A binding site rich in tyrosine and tryptophan poses a problem of fit: broad aromatic rings must be covered without stranding the charged groups that lie among them. Such a site, built from helices and loops, was presented to a nanobody by a transposase DDE domain-containing protein from Selenomonadaceae. All structures were computed, and effects on binding were inferred from those models rather than measured.

Target sequence: MLFAGLRLEVRRFFGTIMLMLGDRGYSRADRKQMIRSSGLIEKCRDYDSATYVLHYNVEDWCDYMVNGNKWPRTPEERQRYSCWH

Starting nanobody: QVQLVESGGGLVQAGGSLRLSCAASGFTEGPLLFHWYRQAPGKEREWVAAILTGLDITHYADSVKGRFTISRDNAKNTVYLQMNSLKPEDTAVYYCNVPPRLSYRGGPDYWGQGTQVTVSS

Modelled complex:
């Protein structure tokens, strides 16, 4: 439902992000809100934009969301914000 | 061969404007994450702004928000930093950077040689 109308590969991509955020201990409600606030769902309604989003790994976008919708700027930030422990 | 070349620096009085360019060559097609950093004499390098090309997702340091705008020329593989309302505190060497991807260890970290910006009071 959250991803209604998106291509299958895009829905699978966001589904994987939901799992990764869950592994970080975020509640299901928080995970949904993090994905909504990222703006990526709306970006992915356009075919070419969706292709650009899928160019990065789910981990890259998970780190983006965990870091408040921005990318880490230093090696220390990369280590702290990684969705992998 | 991958290169980043900054240009557009110079001397400008406080309240003035400059536009920096970062010309990228040798990169494969697709979105790139560009950063601008700056380093003033005797200070640590500080992050200024970022753009993810293709999606045009931008971010700014609080110290420059509302004064600086990062943008991209789709016809050229070039990123710009428009700097308005310049202050003496903005004096620094400005560097363009394309970092390694977060999920890919051992990827190259690309930097330009920098361009000097000097803001006089």
């Amino acid at each position: 439902m959250l991803f209604a109308g998106l291509r299958l590969e895009v829905r699978r991509f966001f589904g994987t992000i939901m799992l990764m955020l869950g592994d970080r201990g975020y509640s299901r409600a928080d995970r949904k809100q993090m994905i909504r606030s990222s703006g990526l769902i709306e970006k992915c309604r356009d075919y070419d934009s969706a292709t650009y989003v899928l160019h990065y790994n789910v981990e890259d976008w998970c780190d983006y969301m965990v870091n408040g919708n921005k990318w880490p700027r230093t090696p220390e930030e990369r280590q702290r914000y990684s969705c992998w422990h | 061969q991958v290169q980043l070349v900054e240009s557009g620096g110079g001397l400008v009085q406080a309240g003035g404007s400059l536009r920096l360019s970062c010309a990228a060559s040798g990169f494969t097609e697709g979105p790139l994450l560009f950063h601008w950093y700056r380093q003033a004499p005797g200070k640590e390098r500080e992050w200024v702004a970022a753009i993810l090309t293709g999606l045009d997702i931008t971010h700014y340091a609080d110290s420059v928000k509302g004064r600086f705008t990062i943008s991209r020329d789709n016809a050229k593989n070039t990123v710009y930093l428009q700097m308005n309302s310049l202050k003496p505190e903005d004096t620094a060497v400005y560097y363009c950077n394309v970092p390694p991807r977060l999920s890919y260890r051992g990827g190259p970290d690309y930097w330009g040689q920098g361009t000097q910006v000097t803001v006089s009071s």

Residues are numbered sequentially along each chain, not by an antibody scheme. Every replacement was made in the nanobody, and each design was compared with the baseline, the best design up to that point.

The first design combined Pro31Leu and Leu32Ile in CDR1, where the proline lay against target Tyr52 and His55 and the leucine grazed Tyr56. Affinity was expected to stay about the same, and the baseline stood. Leu31 traded His55 for Tyr56 and Ile32 made no steady contact, apparently an even exchange.

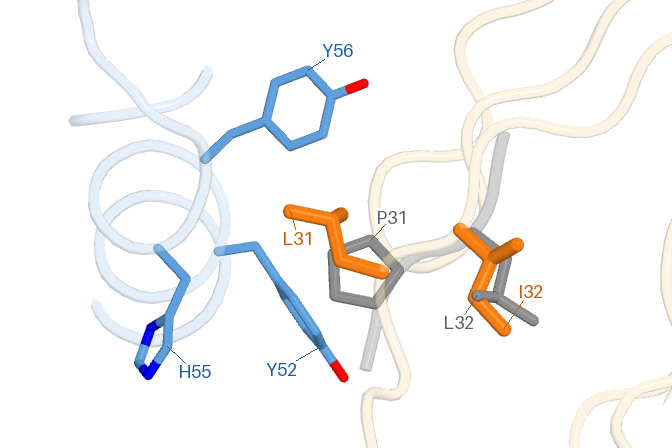
Pro31Leu and Leu32Ile near target Tyr52, His55 and Tyr56, with old side chains gray, new ones orange and target residues blue. Only one of the repeated predictions is pictured each time, with dashes for its possible hydrogen bonds; the text goes by what most predictions agree on, which may be fewer bonds.

Leu33Tyr and Leu52Phe enlarged a CDR1 leucine resting on target Trp71 and a CDR2 leucine touching Tyr56, Trp61 and Trp71. The pair was expected to reduce affinity greatly. No reliable binding arrangement emerged; two added rings may have crowded Trp71.

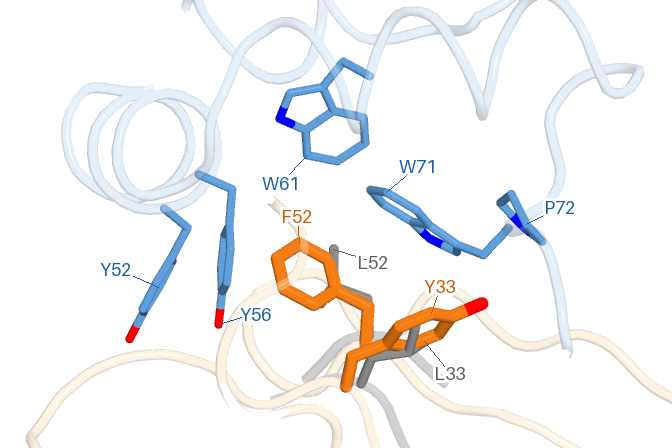
Leu52Phe and Leu33Tyr near target Tyr56, Trp61 and Trp71.

Gly54Phe in CDR2 was joined by Pro99Thr and Leu102Phe in CDR3. Gly54 and Pro99 had only brushed target Tyr52 and Arg78, respectively, while Leu102 covered Trp71 and Pro72. A large enhancement of affinity was expected, and this design became the baseline. The nanobody shifted, Phe54 settled on target Tyr52, and Phe102 reached Tyr56, Asp60, Trp61 and Trp71; Thr99 remained peripheral. Fuller coverage of the aromatic surface probably helped, though no single replacement could be credited.

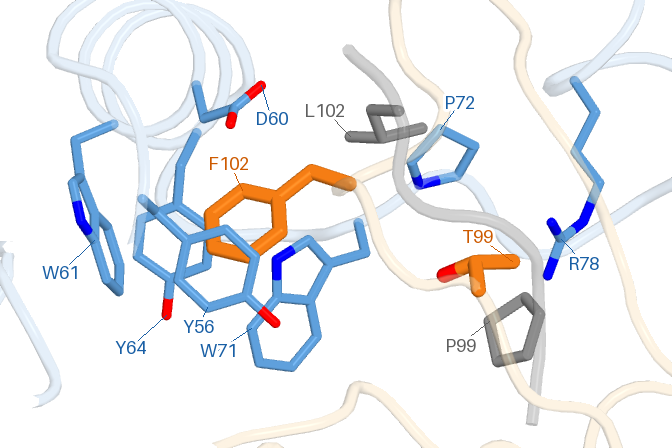
Leu102Phe and Pro99Thr near target Tyr56, Trp61, Trp71 and Arg78.

Ala50Pro altered a CDR2 contact with target Trp71, and Phe102Lys replaced the ring in the aromatic cluster. Together they were expected to reduce affinity sharply. Pro50 still met Trp71, but Lys102 only skimmed target Asn57 and Asp60, suggesting that a charge near the aspartate could not repay the lost packing.

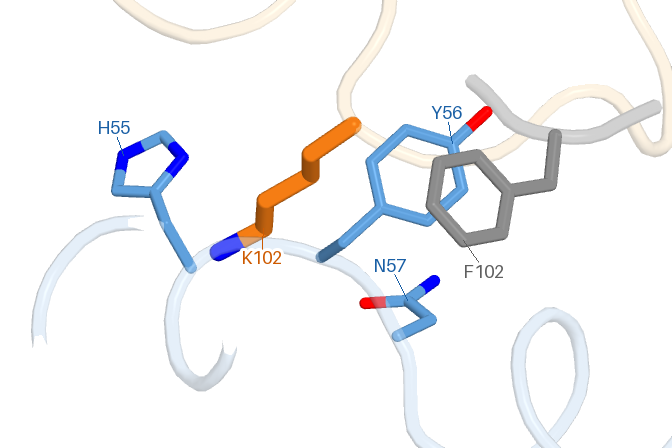
Phe102Lys near target His55, Tyr56 and Asn57.

Next came Ile57Arg and Tyr104Lys. Ile57 in CDR2 lay on target Trp61 and Trp71; Tyr104 in CDR3 touched Asp63, Asn67, Trp71, Pro72 and Tyr81 and hydrogen-bonded to the Lys70 backbone. Much lower affinity was expected. The complex could not be modelled with confidence, perhaps because two well-packed side chains had become flexible cations.

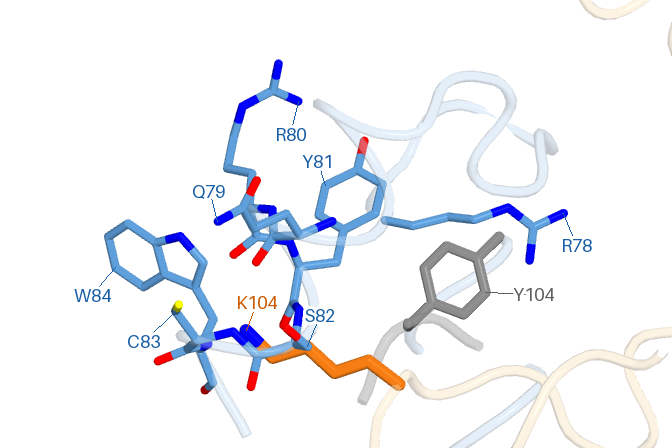
Tyr104Lys overlaid on the baseline pose, near target Arg78, Tyr81 and Trp84.

Leu52Phe, at the contact with target Tyr56, Trp61 and Trp71, was then combined with Asp56His and Gly106Asp, at positions with no steady partner. This design was expected to reduce affinity severely. It found no dependable pose, and suspicion fell on Phe52, the only replacement at an established contact.

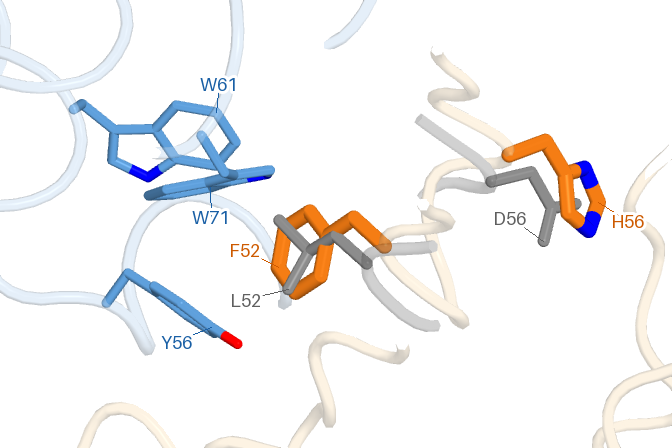
Leu52Phe and Asp56His near target Tyr56, Trp61 and Trp71.

Leu33Tyr and Leu52Phe were also applied to the current baseline, where both leucines still met target Trp71. The expected reduction in affinity was again large. In a shifted pose, Tyr33 kept Trp71 and Phe52 touched Tyr52, Trp61, Tyr64 and Trp71, but the nanobody's Pro31 lost target His55 and Tyr56. The rings seemed to fit only by displacing other contacts.

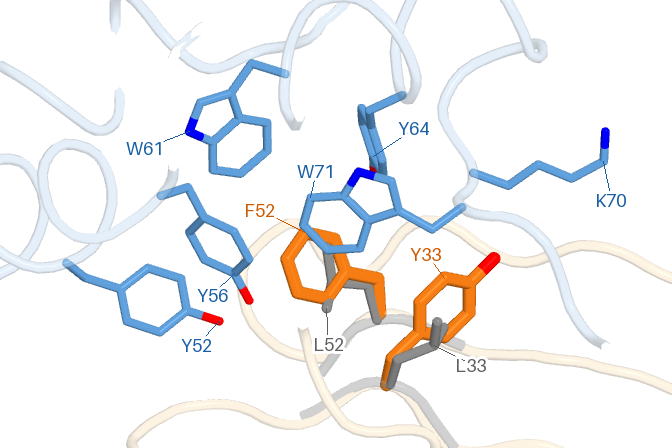
Leu52Phe and Leu33Tyr near target Tyr52, Trp61, Tyr64 and Trp71.

Another design carried Leu32Val, Phe102Leu and Arg105Glu. Leu32 grazed target Tyr56, Phe102 sat in the aromatic cluster, and Arg105 in CDR3 formed salt bridges with target Glu59 and Asp63. Affinity was expected to fall steeply. Val32 stayed marginal, Leu102 missed Trp61, and Glu105 had no lasting partner. Reversing the charge beside two carboxylates plausibly added to the cost of thinner packing.

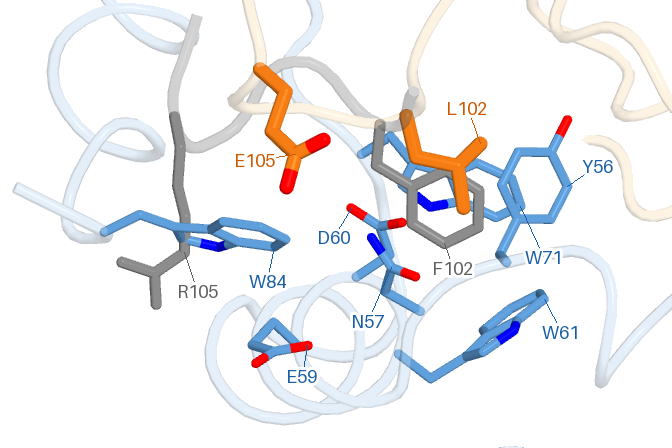
Phe102Leu and Arg105Glu near target Glu59, Asp60, Trp61 and Trp71.

Leu32Lys changed the residue skirting target Tyr56, while Ile57Val shortened the one spanning Trp61 and Trp71. These replacements were expected to reduce affinity substantially. Lys32 remained at the edge, Val57 no longer reached Trp61, and the nanobody's Arg105 lost its salt bridge to target Glu59. The missing methyl group may have mattered, although its effect was not isolated.

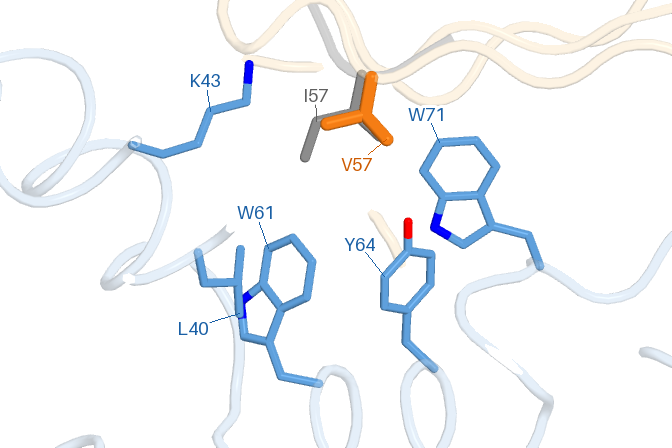
Ile57Val near target Trp61, Tyr64 and Trp71.

Phe54Asn and Phe102Leu removed the rings lying on target Tyr52 and in the cluster, and Ser103Asn changed a CDR3 residue loosely adjoining Pro72, Arg78 and Tyr81. A plain reduction in affinity was expected. Asn54 and Leu102 kept the same partners but presumably covered less of them, while Asn103 stayed peripheral.

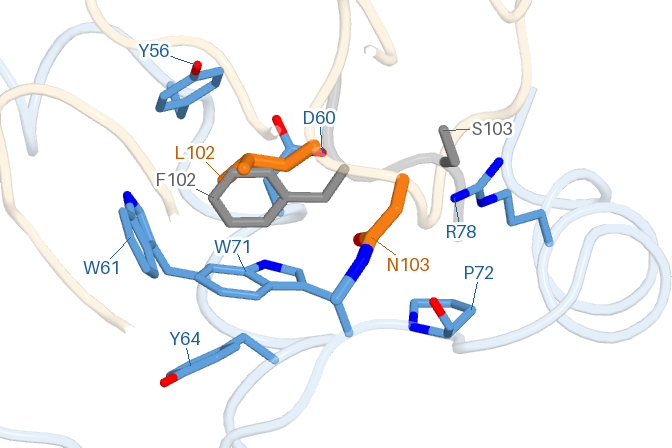
Phe102Leu and Ser103Asn near target Tyr56, Trp61, Trp71 and Arg78.

Phe54Glu and Arg105Ser replaced the ring on target Tyr52 and the cation paired with Glu59 and Asp63. The design was expected to have far lower affinity. Its placement was uncertain, possibly because ring packing and salt bridges were surrendered at once.

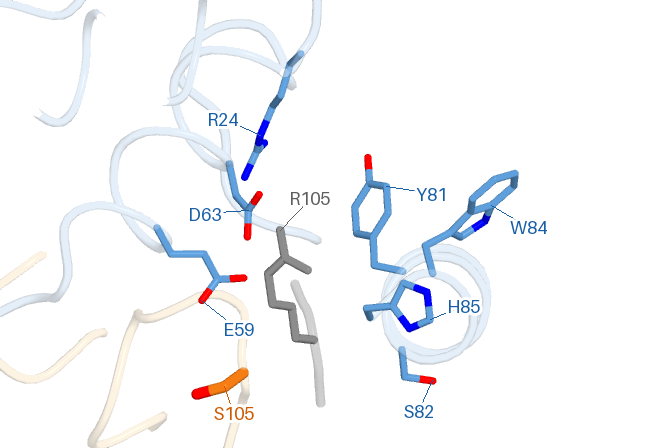
Arg105Ser overlaid on the baseline pose, near target Arg24, Glu59 and Asp63.

Phe102Pro took the ring out of the aromatic cluster, and Tyr104Phe removed the hydroxyl from a residue that packed on target Trp71 and Pro72 and bonded to the Lys70 backbone. The pair was expected to enhance affinity and became the baseline. CDR3 rearranged: Phe104 now lay against target Tyr56, Asp60, Trp61, Tyr64 and Trp71, with a backbone hydrogen bond to Asp60, while Pro102 made a backbone-to-backbone bond with Asn57. The cluster apparently still needed a ring, but could accept it from another position.

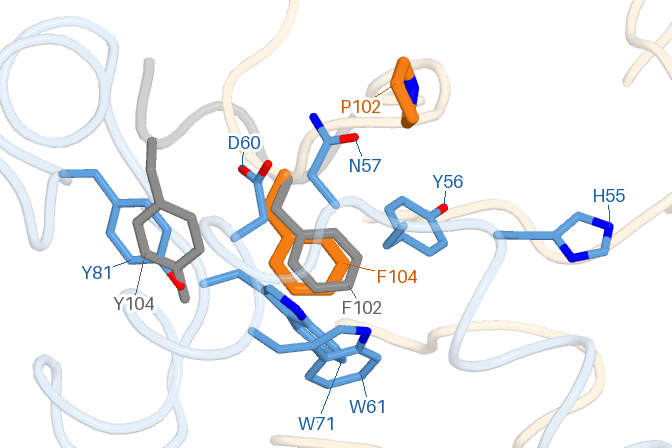
Tyr104Phe and Phe102Pro near target Tyr56, Asn57, Asp60, Trp61 and Trp71.

In this arrangement Ser103 hydrogen-bonded to target Asp60, and Arg105 bonded to the Arg78 backbone while lying along Tyr81 and Ser82. Ser103Asp with Arg105Ile was expected to reduce affinity greatly. Asp103 faced Asp60 with a like charge, and Ile105 touched only His85, so repulsion probably compounded the lost hydrogen bonds.

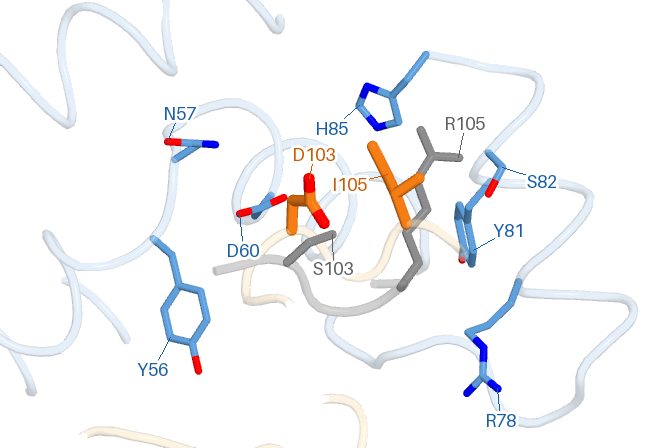
Arg105Ile and Ser103Asp near target Asp60, Arg78, Tyr81 and His85.

Pro31Gly and Phe54Gly stripped side chains that both met target Tyr52, the proline also covering His55 and Tyr56; Asp109Glu lengthened a CDR3 partner of Arg78. A large drop in affinity was expected. Glu109 preserved the salt bridge, whereas the glycines scarcely reached the target, making lost packing the likelier cause.

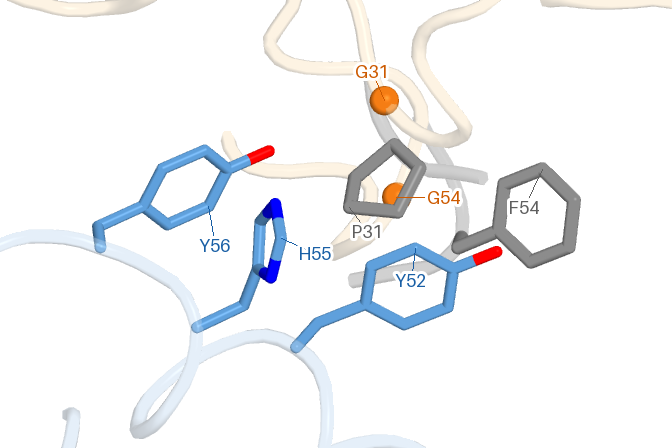
Pro31Gly and Phe54Gly near target Tyr52, His55 and Tyr56.

Pro31Arg and Arg101Ser, the latter in CDR3, changed two residues packed against target His55 and Tyr56. They were expected to reduce affinity markedly. Arg31 hydrogen-bonded to His55 but left both tyrosines, Ser101 hardly met Tyr56, and the nanobody's Pro102 parted from target Asn57. The new polar contact seemed a poor return for uncovered rings.

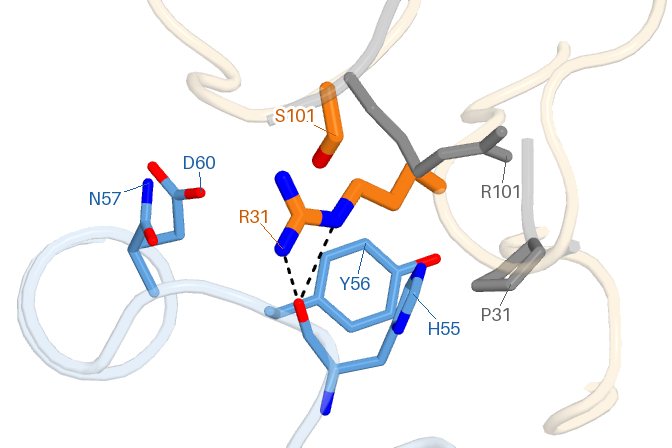
Pro31Arg and Arg101Ser near target His55, Tyr56 and Asn57.

His35Gln altered a CDR1 residue lightly touching target Trp71 and Pro72, while Arg105Ser shortened the partner of Arg78, Tyr81 and Ser82. Here the expectation was much weaker affinity. Both new residues made only glancing contacts, and Pro102 lost its bond to target Asn57, suggesting that the arginine had helped hold CDR3 in place.

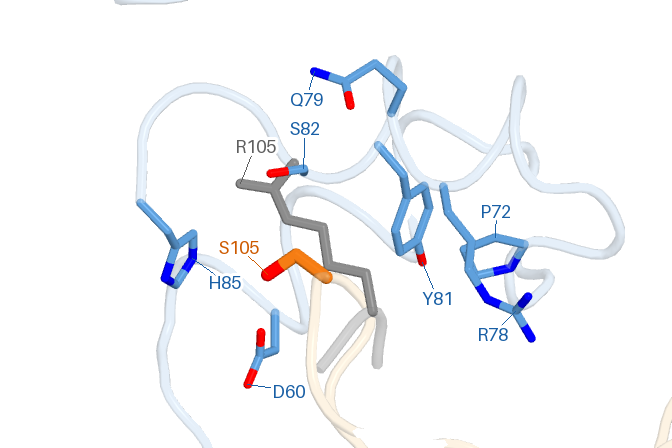
Arg105Ser near target Arg78, Tyr81, Ser82 and His85.

Leu55Lys replaced a CDR2 residue that packed on target Ser49, Tyr52 and Val53 and made a backbone bond to Lys43; Phe104Leu removed the ring from the cluster. Affinity was expected to be greatly reduced. No convincing complex formed in the models, consistent with disturbing two nonpolar anchors and bringing a cation near Lys43.

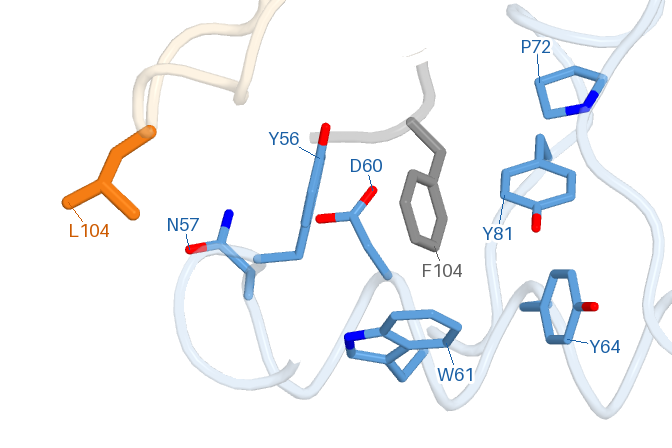
Phe104Leu overlaid on the baseline pose, near target Tyr56, Asp60, Trp61 and Tyr64.

Leu33Trp and Leu52Gln revisited the leucines on target Trp71, the second of which also met Tyr56 and Trp61. This combination was expected to reduce affinity heavily. Its pose was unresolved; excess bulk at one position and polarity at the other could each have spoiled the fit.

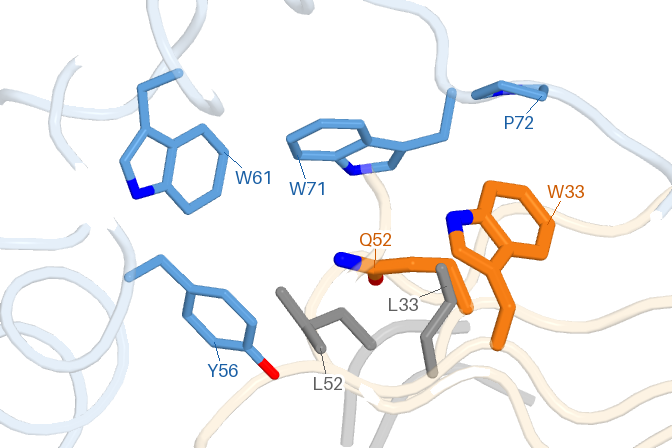
Leu52Gln and Leu33Trp near target Tyr56, Trp61 and Trp71.

The best design overall therefore carried Gly54Phe, Pro99Thr, Leu102Pro and Tyr104Phe. Its interface was modelled confidently, and its expected affinity was far above that of the starting nanobody.

Final nanobody: QVQLVESGGGLVQAGGSLRLSCAASGFTEGPLLFHWYRQAPGKEREWVAAILTFLDITHYADSVKGRFTISRDNAKNTVYLQMNSLKPEDTAVYYCNVTPRPSFRGGPDYWGQGTQVTVSS

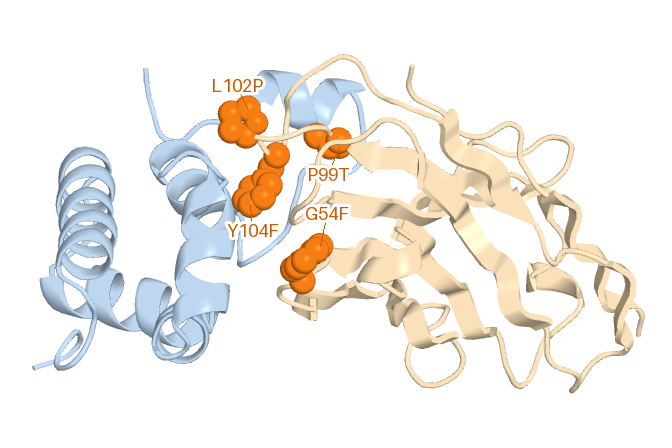
The final complex, with the target pale blue, the nanobody pale orange and side chains that differ from the start as orange spheres.

The predictions favored a binder that filled the target's cluster of Tyr56, Trp61, Tyr64 and Trp71 with one CDR3 phenylalanine, best placed at 104 with proline at 102, and surrounded it with aliphatic Leu33, Leu52 and Ile57. They also favored covering target Tyr52 with Pro31, Phe54 and Leu55, and His55 with Pro31 and Arg101. Polar groups belonged where they had partners: the binder's Ser103 at target Asp60, Arg105 at the Arg78 backbone, and Thr99 and Asp109 at Arg78. Although replacements were always tested in groups, the models argued against rings at binder positions 33 and 52, charged or smaller residues at the nonpolar contacts, a carboxylate facing target Asp60, and loss of the binder's Arg105.